The target is the pyrin domain of human apoptosis-associated speck-like protein containing a CARD.

Target sequence: MGRARDAILDALENLTAEELKKFKLKLLSVPLREGYGRIPRGALLSMDALDLTDKLVSFYLETYGAELTANVLRDMGLQEMAGQLQAATHQ

Starting antibody Fv, numbered sequentially along each chain (H: marks heavy, L: marks light, and target residues have no prefix): VH: QVQLVQSGAEVKKPGASVKVSCKAFGYTFTKYGIHWVRQAPGQGLEWVGWIANDDDSTNYAQKFQGRVTMTRDTSISTAYMELSRLRSDDTAVYYCARLDDDYSTLGIWGQGTMVTVSS VL: DIQMTQSPSSVSASVGDRVTIACRASESISSYLNWYQQRPGKAPQLLIYAASSLQSGVPSRFSGSGSGTDFTLTINSLQPEDFATYYCQQMFRYPLTFGGGTKLEIK

Structure prediction before any mutation:
Amino acid sequence: MGRARDAILDALENLTAEELKKFKLKLLSVPLREGYGRIPRGALLSMDALDLTDKLVSFYLETYGAELTANVLRDMGLQEMAGQLQAATHQ
Amino acid sequence: QVQLVQSGAEVKKPGASVKVSCKAFGYTFTKYGIHWVRQAPGQGLEWVGWIANDDDSTNYAQKFQGRVTMTRDTSISTAYMELSRLRSDDTAVYYCARLDDDYSTLGIWGQGTMVTVSS
Amino acid sequence: DIQMTQSPSSVSASVGDRVTIACRASESISSYLNWYQQRPGKAPQLLIYAASSLQSGVPSRFSGSGSGTDFTLTINSLQPEDFATYYCQQMFRYPLTFGGGTKLEIK
């Protein structure tokens, strides 16, 4: 696994249902880099880890998508998982 | 199999608007957003913007802000790009494109729609 | 915005020749660089993604290299069907941007 998309998916697939719900809620309010739009709340409600990964990459592209995912995981207190994601993407 | 089919060529006068359609076949339309890229005759490729897969989110290149509107009708698996206040330097082939299955590249392209703006 | 500079803008070559096309990004884009081939009157087709990975179905005479800011497309042993225009494109940050193109013409 060498692609940032694959690393994002792996991290999100290892979340529990409760953690994935919390991830989505945190994602709604996370600070975004200038030039990027926020994923609407309605779009997130029914997404599984695969759908969410694809959404993150399409909205933010692989590099910022991975950075943003790691930031949200860290904000949730999942530092080990965020660190593993950053290591897999060289961030 | 996976295919994007665009509307036919358009001839417009300066100041008018044009709306190009892009109908998707062979995949779940709401899983992928649509990018728009144009190419003036004899010139290179220029990204116009993107519309998201299952909502109204858009991202337009700054050059087109205020003149371009991208929309979609999921009931007929069709994306649209409308460009207003046309001028002669908007003459171009307009392509719609979709990401590959792993969301890494623009791998699926429509056939292009020639838009000619002339008096 | 990330500017992509291609060189040369055109090149004349013969069937069997080896051709090298350069693409430079105005800032580091890691390996998020794609190459497209466009034949006259046709839509662009993806050749190479992630700087060096061949798209499925692309002949092995095409290769890509580079990372950071400097990238190269190489075509070994040109065939008649390779006479086309080639574009690099960064997939690192919005807005997506393309190089100006390199037209490969028969000598």

All structures and outcomes here come from computation, and none is measured by experiment.

Problem: Is predicted binding to the target preserved in the H:N53Y candidate?

Solution: No, it is greatly reduced. In the starting design, H:N53 of CDR-H2 hydrogen bonds to target K55. With tyrosine there, the antibody cannot be placed reliably on the target. The ring may be too bulky, but there are no dependable new contacts to confirm this. The starting design remains the running best.

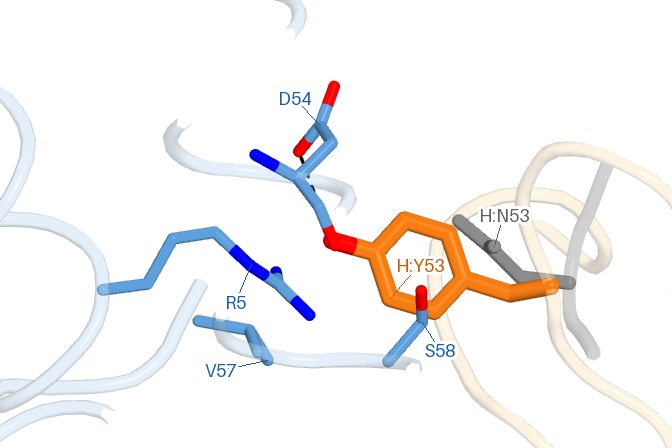
H:N53Y near target R5, D54, V57 and S58, with the old binder overlaid on the new pose, the old side chain gray, the new one orange and target residues blue. Only one of the repeated predictions is pictured each time, with dashes for its possible hydrogen bonds; the discussion ignores those that don't recur across predictions.

Problem: Do H:A52D, L:F92Y and L:R93Q together weaken or strengthen predicted binding?

Solution: They strengthen it. In CDR-H2, H:D52 keeps the alanine's contact with target F59 and adds a salt bridge to K55, while H:D55 loses its own bridge to that lysine. In CDR-L3, L:Y92 still rests against T63 but loses a backbone hydrogen bond, L:Q93 stays peripheral, and L:Y94 gains a backbone hydrogen bond to Y36. The new charge pair plausibly helps, though no mutation can be credited alone. All three enter the running best.

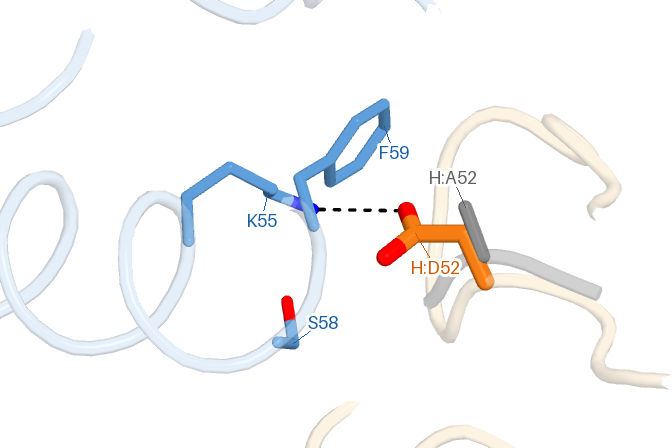
H:A52D with target K55, S58 and F59.

Problem: Report the expected binding outcome of H:D55M relative to the running best.

Solution: It is likely comparable. The CDR-H2 aspartate lies against target P40, and methionine reaches both P40 and A43. The extra nonpolar contact seems to count for little, so H:D55 stays.

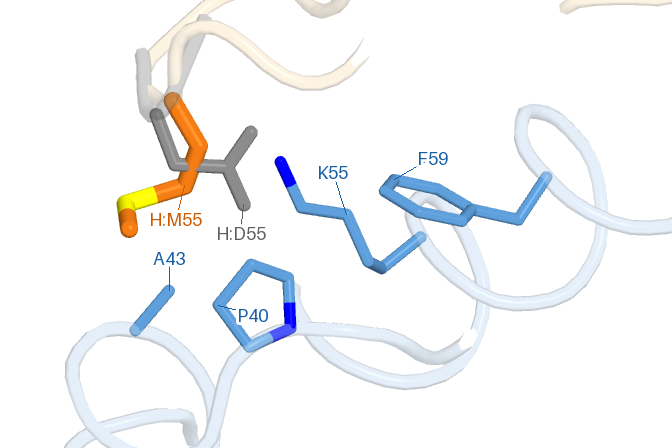
H:D55M with target P40, A43, K55 and F59.

Problem: Consider H:S57L. Does it raise, lower, or preserve modelled binding?

Solution: It lowers it. This CDR-H2 serine sits against target F59, and leucine extends to P40 as well. H:D55 trades its P40 contact for a salt bridge to K55, H:W50 loses S58, and H:D102 loses a salt bridge to R3. The larger side chain appears to shift the fit at a cost that new light-chain contacts with M1 do not repay. Serine is kept.

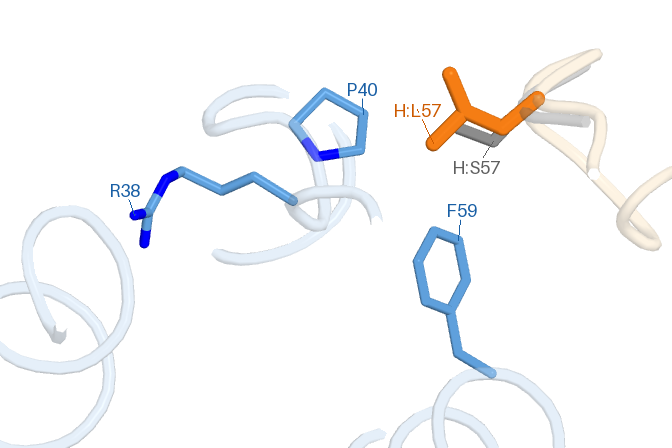
H:S57L with target R38, P40 and F59.

Problem: Is H:W50I expected to increase the affinity of the binder for the target?

Solution: No, a decrease is expected. The CDR-H2 tryptophan covers target S58 and F59, whereas isoleucine only grazes S58. H:D52 gains contacts, but the salt bridges from H:D54 to K55 and H:D102 to R3 disappear, as does the hydrogen bond from L:Y94 to S58. The broad ring probably helps seat the surrounding loops, and it is retained.

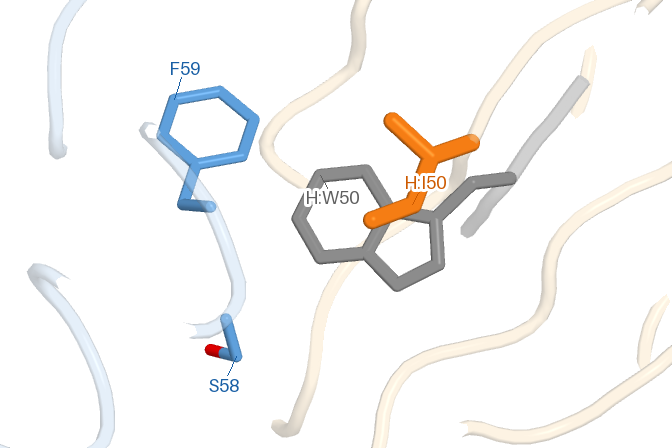
H:W50I with target S58 and F59.

Problem: Determine whether the candidate with H:D52A, L:Y32D and L:Y94R retains, exceeds, or falls short of the predicted binding of the running best.

Solution: It falls short. H:A52 gives up the salt bridge to target K55 and the contact with F59. In CDR-L1, L:D32 hydrogen bonds to T63, where tyrosine leaned on E62. L:R94 keeps Y36 but loses L61, and its hydrogen bond moves from the backbone of S58 to that of F59. Any of these changes could contribute, and none is carried forward.

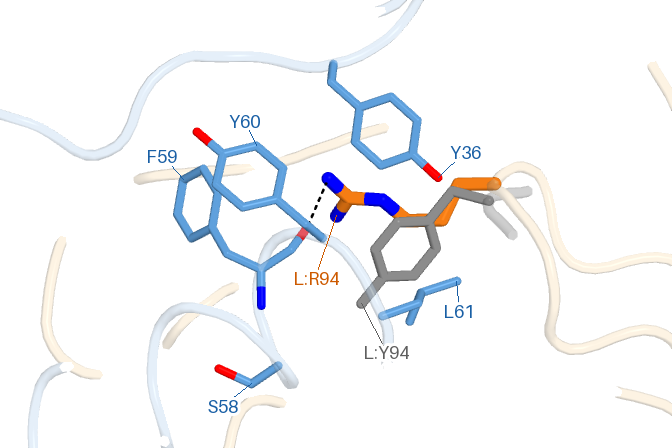
L:Y94R with target Y36, S58, F59, Y60 and L61.

Problem: Is computed binding preserved in the H:N53E candidate?

Solution: No, it is reduced. The asparagine's hydrogen bond to target K55 becomes a salt bridge, H:D55 also pairs with K55, and H:D101 engages R5. These apparent gains do not explain the result. One possibility is that an already acidic loop accommodates a longer, charged side chain poorly. H:N53 stays.

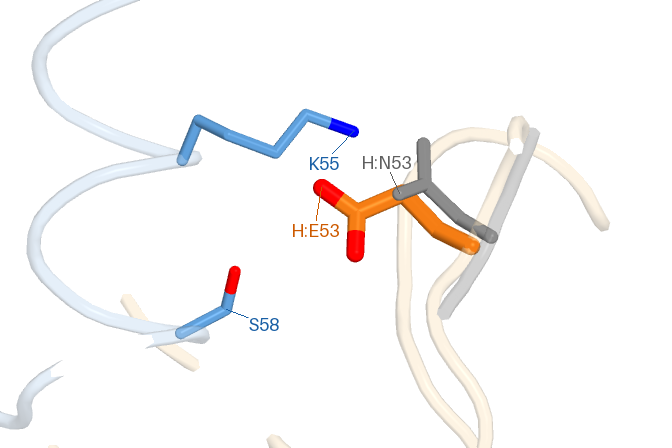
H:N53E with target K55 and S58.

Problem: Do H:D52F, H:D55F and H:S104W together weaken or strengthen predicted binding?

Solution: They weaken it greatly. H:F52 touches target K55 and F59 but cannot form the aspartate's salt bridge. H:F55 spreads beyond P40 to I39, A43, K55 and F59. In CDR-H3, where serine made only glancing contact, H:W104 meets M1, V57, S58, L61 and E62. However, H:D54 and H:D102 lose their bridges to K55 and R3. Surrounding K55 with rings while removing its acidic partners may outweigh the added packing, though the mutations are not tested separately. The running best is unchanged.

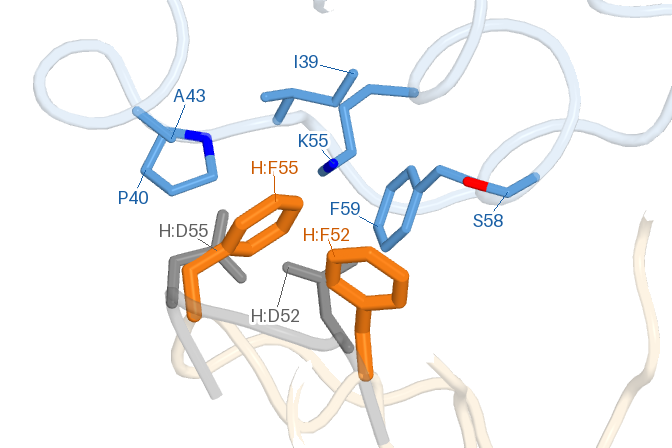
H:D55F and H:D52F with target I39, P40, A43, K55, S58 and F59.

Problem: Report the expected binding outcome of H:Y103R, L:Y92L and L:Y94F relative to the running best.

Solution: It is likely impaired. H:Y103 of CDR-H3 lies against target D54, while arginine merely brushes M1. L:L92 keeps the contact with T63. L:F94 still meets Y36 and L61 but lacks the hydroxyl that bonds to the S58 backbone. The lost packing and hydrogen bond are both plausible causes, and the candidate is set aside.

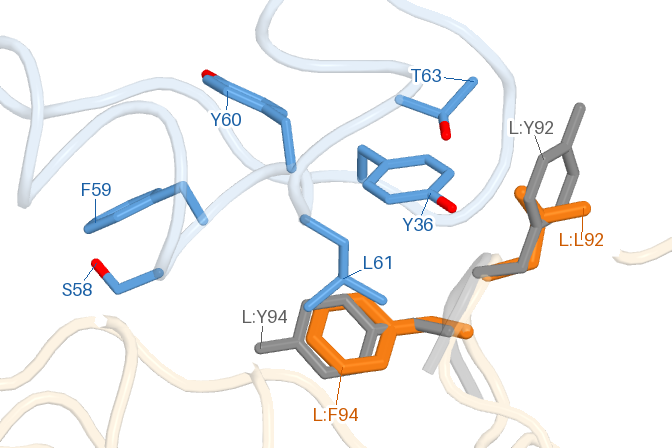
L:Y94F and L:Y92L with target Y36, S58, L61 and T63.

Problem: Consider H:W50N, H:D55L and L:Q93L. Do they raise, lower, or preserve modelled binding?

Solution: They lower it sharply. Beforehand, H:W50 covers target S58 and F59, H:D55 meets P40, and L:Q93 skims R33, Y36 and L61. Afterwards, no trustworthy arrangement of the complex emerges. Losing the tryptophan is a reasonable suspect given H:W50I, but the other mutations may share responsibility. None is kept.

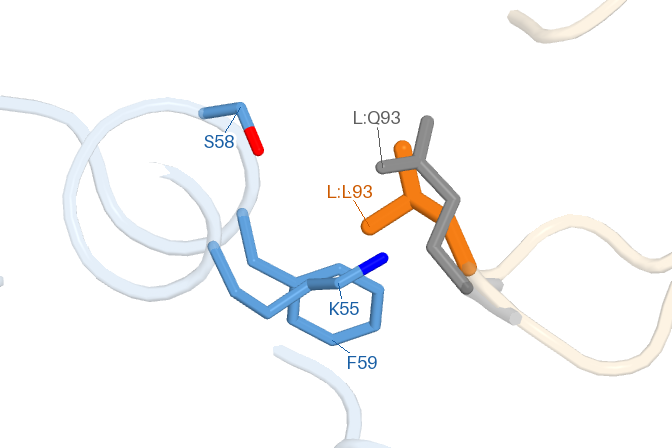
L:Q93L, with the old binder overlaid on the new pose and target K55, S58 and F59 drawn.

Problem: Is H:D101V expected to increase affinity for the target?

Solution: Yes, an increase is expected. The CDR-H3 aspartate has no consistent partner, whereas valine settles against target D54, V57 and S58. A neutral side chain probably suits this patch, which has both nonpolar surface and an acid of its own. H:D55 regains its bridge to K55 and L:Y32 hydrogen bonds to E62, while H:D102 loses R3 and comes close to the like charge of target D54. This candidate becomes the running best.

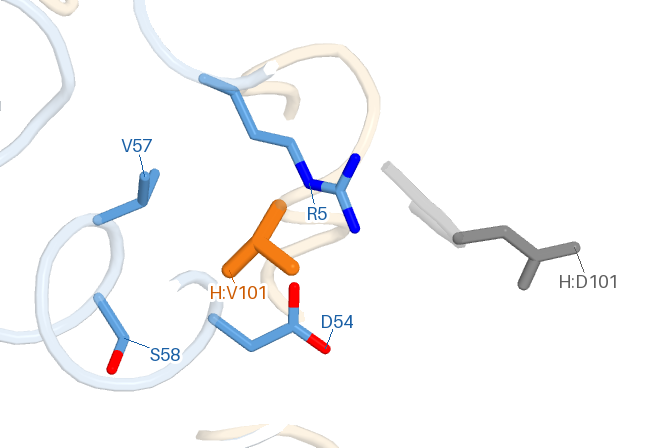
H:D101V near target R5, D54, V57 and S58, with the old binder overlaid on the new pose.

Problem: Determine whether the H:D54Q candidate retains, exceeds, or falls short of the predicted binding of the running best.

Solution: It retains it. In CDR-H2, a hydrogen bond replaces the salt bridge to target K55, and H:D55 loses its bridge too. With H:D52 still present, the lysine may not need further acidic partners. With no clear gain, H:D54 stays.

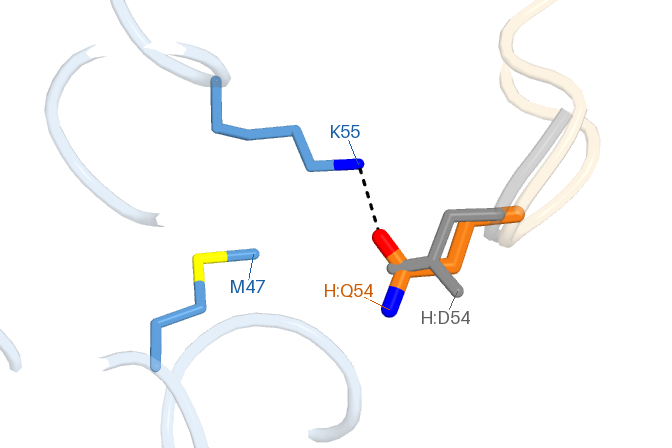
H:D54Q with target M47 and K55.

Problem: Is predicted binding preserved in the H:V101Y candidate?

Solution: Yes, it is essentially preserved. Tyrosine keeps target D54 and S58 and exchanges V57 for R5. H:K31 gains a salt bridge to target D54 and H:D102 no longer crowds that acid, but L:Y32 loses its hydrogen bond to E62. These changes seem to balance, and valine remains in the running best.

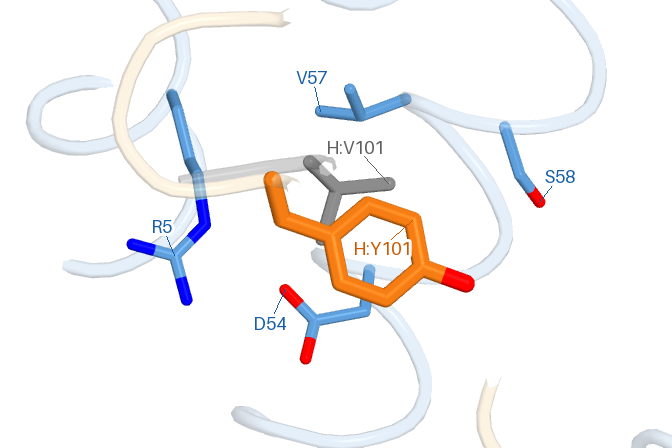
H:V101Y with target R5, D54, V57 and S58.

Problem: Does H:D102R weaken or strengthen computed binding?

Solution: It strengthens it. The CDR-H3 aspartate forms a salt bridge with target R5 but also sits near the negative charge of target D54. Arginine makes only light contact with G2 and R5. Since it adds no firm interaction, relief of repulsion is a plausible reason for the gain. The mutation is carried forward.

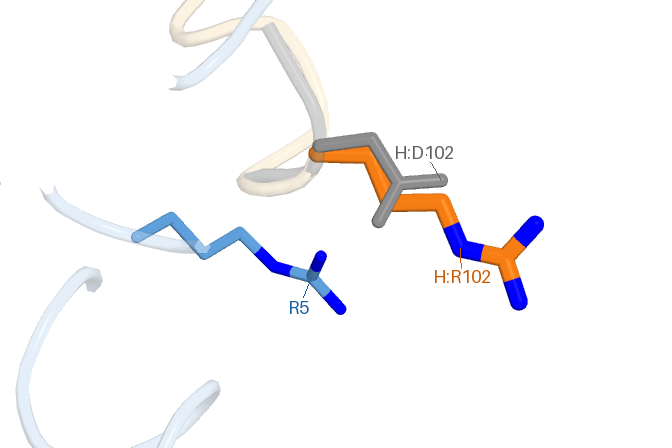
H:D102R with target R5.

The best design overall carries H:A52D, H:D101V, H:D102R, L:F92Y and L:R93Q. It is predicted to bind far better than the start, and its interface is modelled with confidence.

Final sequence: VH: QVQLVQSGAEVKKPGASVKVSCKAFGYTFTKYGIHWVRQAPGQGLEWVGWIDNDDDSTNYAQKFQGRVTMTRDTSISTAYMELSRLRSDDTAVYYCARLDVRYSTLGIWGQGTMVTVSS VL: DIQMTQSPSSVSASVGDRVTIACRASESISSYLNWYQQRPGKAPQLLIYAASSLQSGVPSRFSGSGSGTDFTLTINSLQPEDFATYYCQQMYQYPLTFGGGTKLEIK

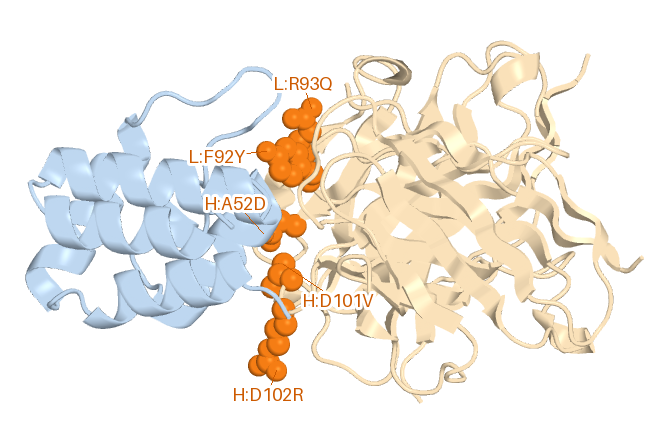
The final complex, with the target pale blue, the binder pale orange and side chains that differ from the start as orange spheres.

Against this target, the predictions favor an acidic CDR-H2 around K55, with aspartate at H:52 and some freedom at H:54 or H:55. They favor tryptophan at H:50 over S58 and F59, asparagine at H:53 and a small serine at H:57. Near target D54, they prefer an uncharged packing residue such as valine or tyrosine at H:101, and arginine over aspartate at H:102. Tyrosines at L:32, L:92 and L:94 carry the contacts with E62, T63, Y36, L61 and the S58 backbone, although these positions are varied only in combinations.

The predictions disfavor larger residues at H:53 or H:57, smaller ones at H:50, replacing the acids around K55 with aromatic rings, and acids at H:101 or H:102. Additional contacts alone do not ensure better predicted binding, which appears to depend more on matching each side chain's charge and size to its surroundings.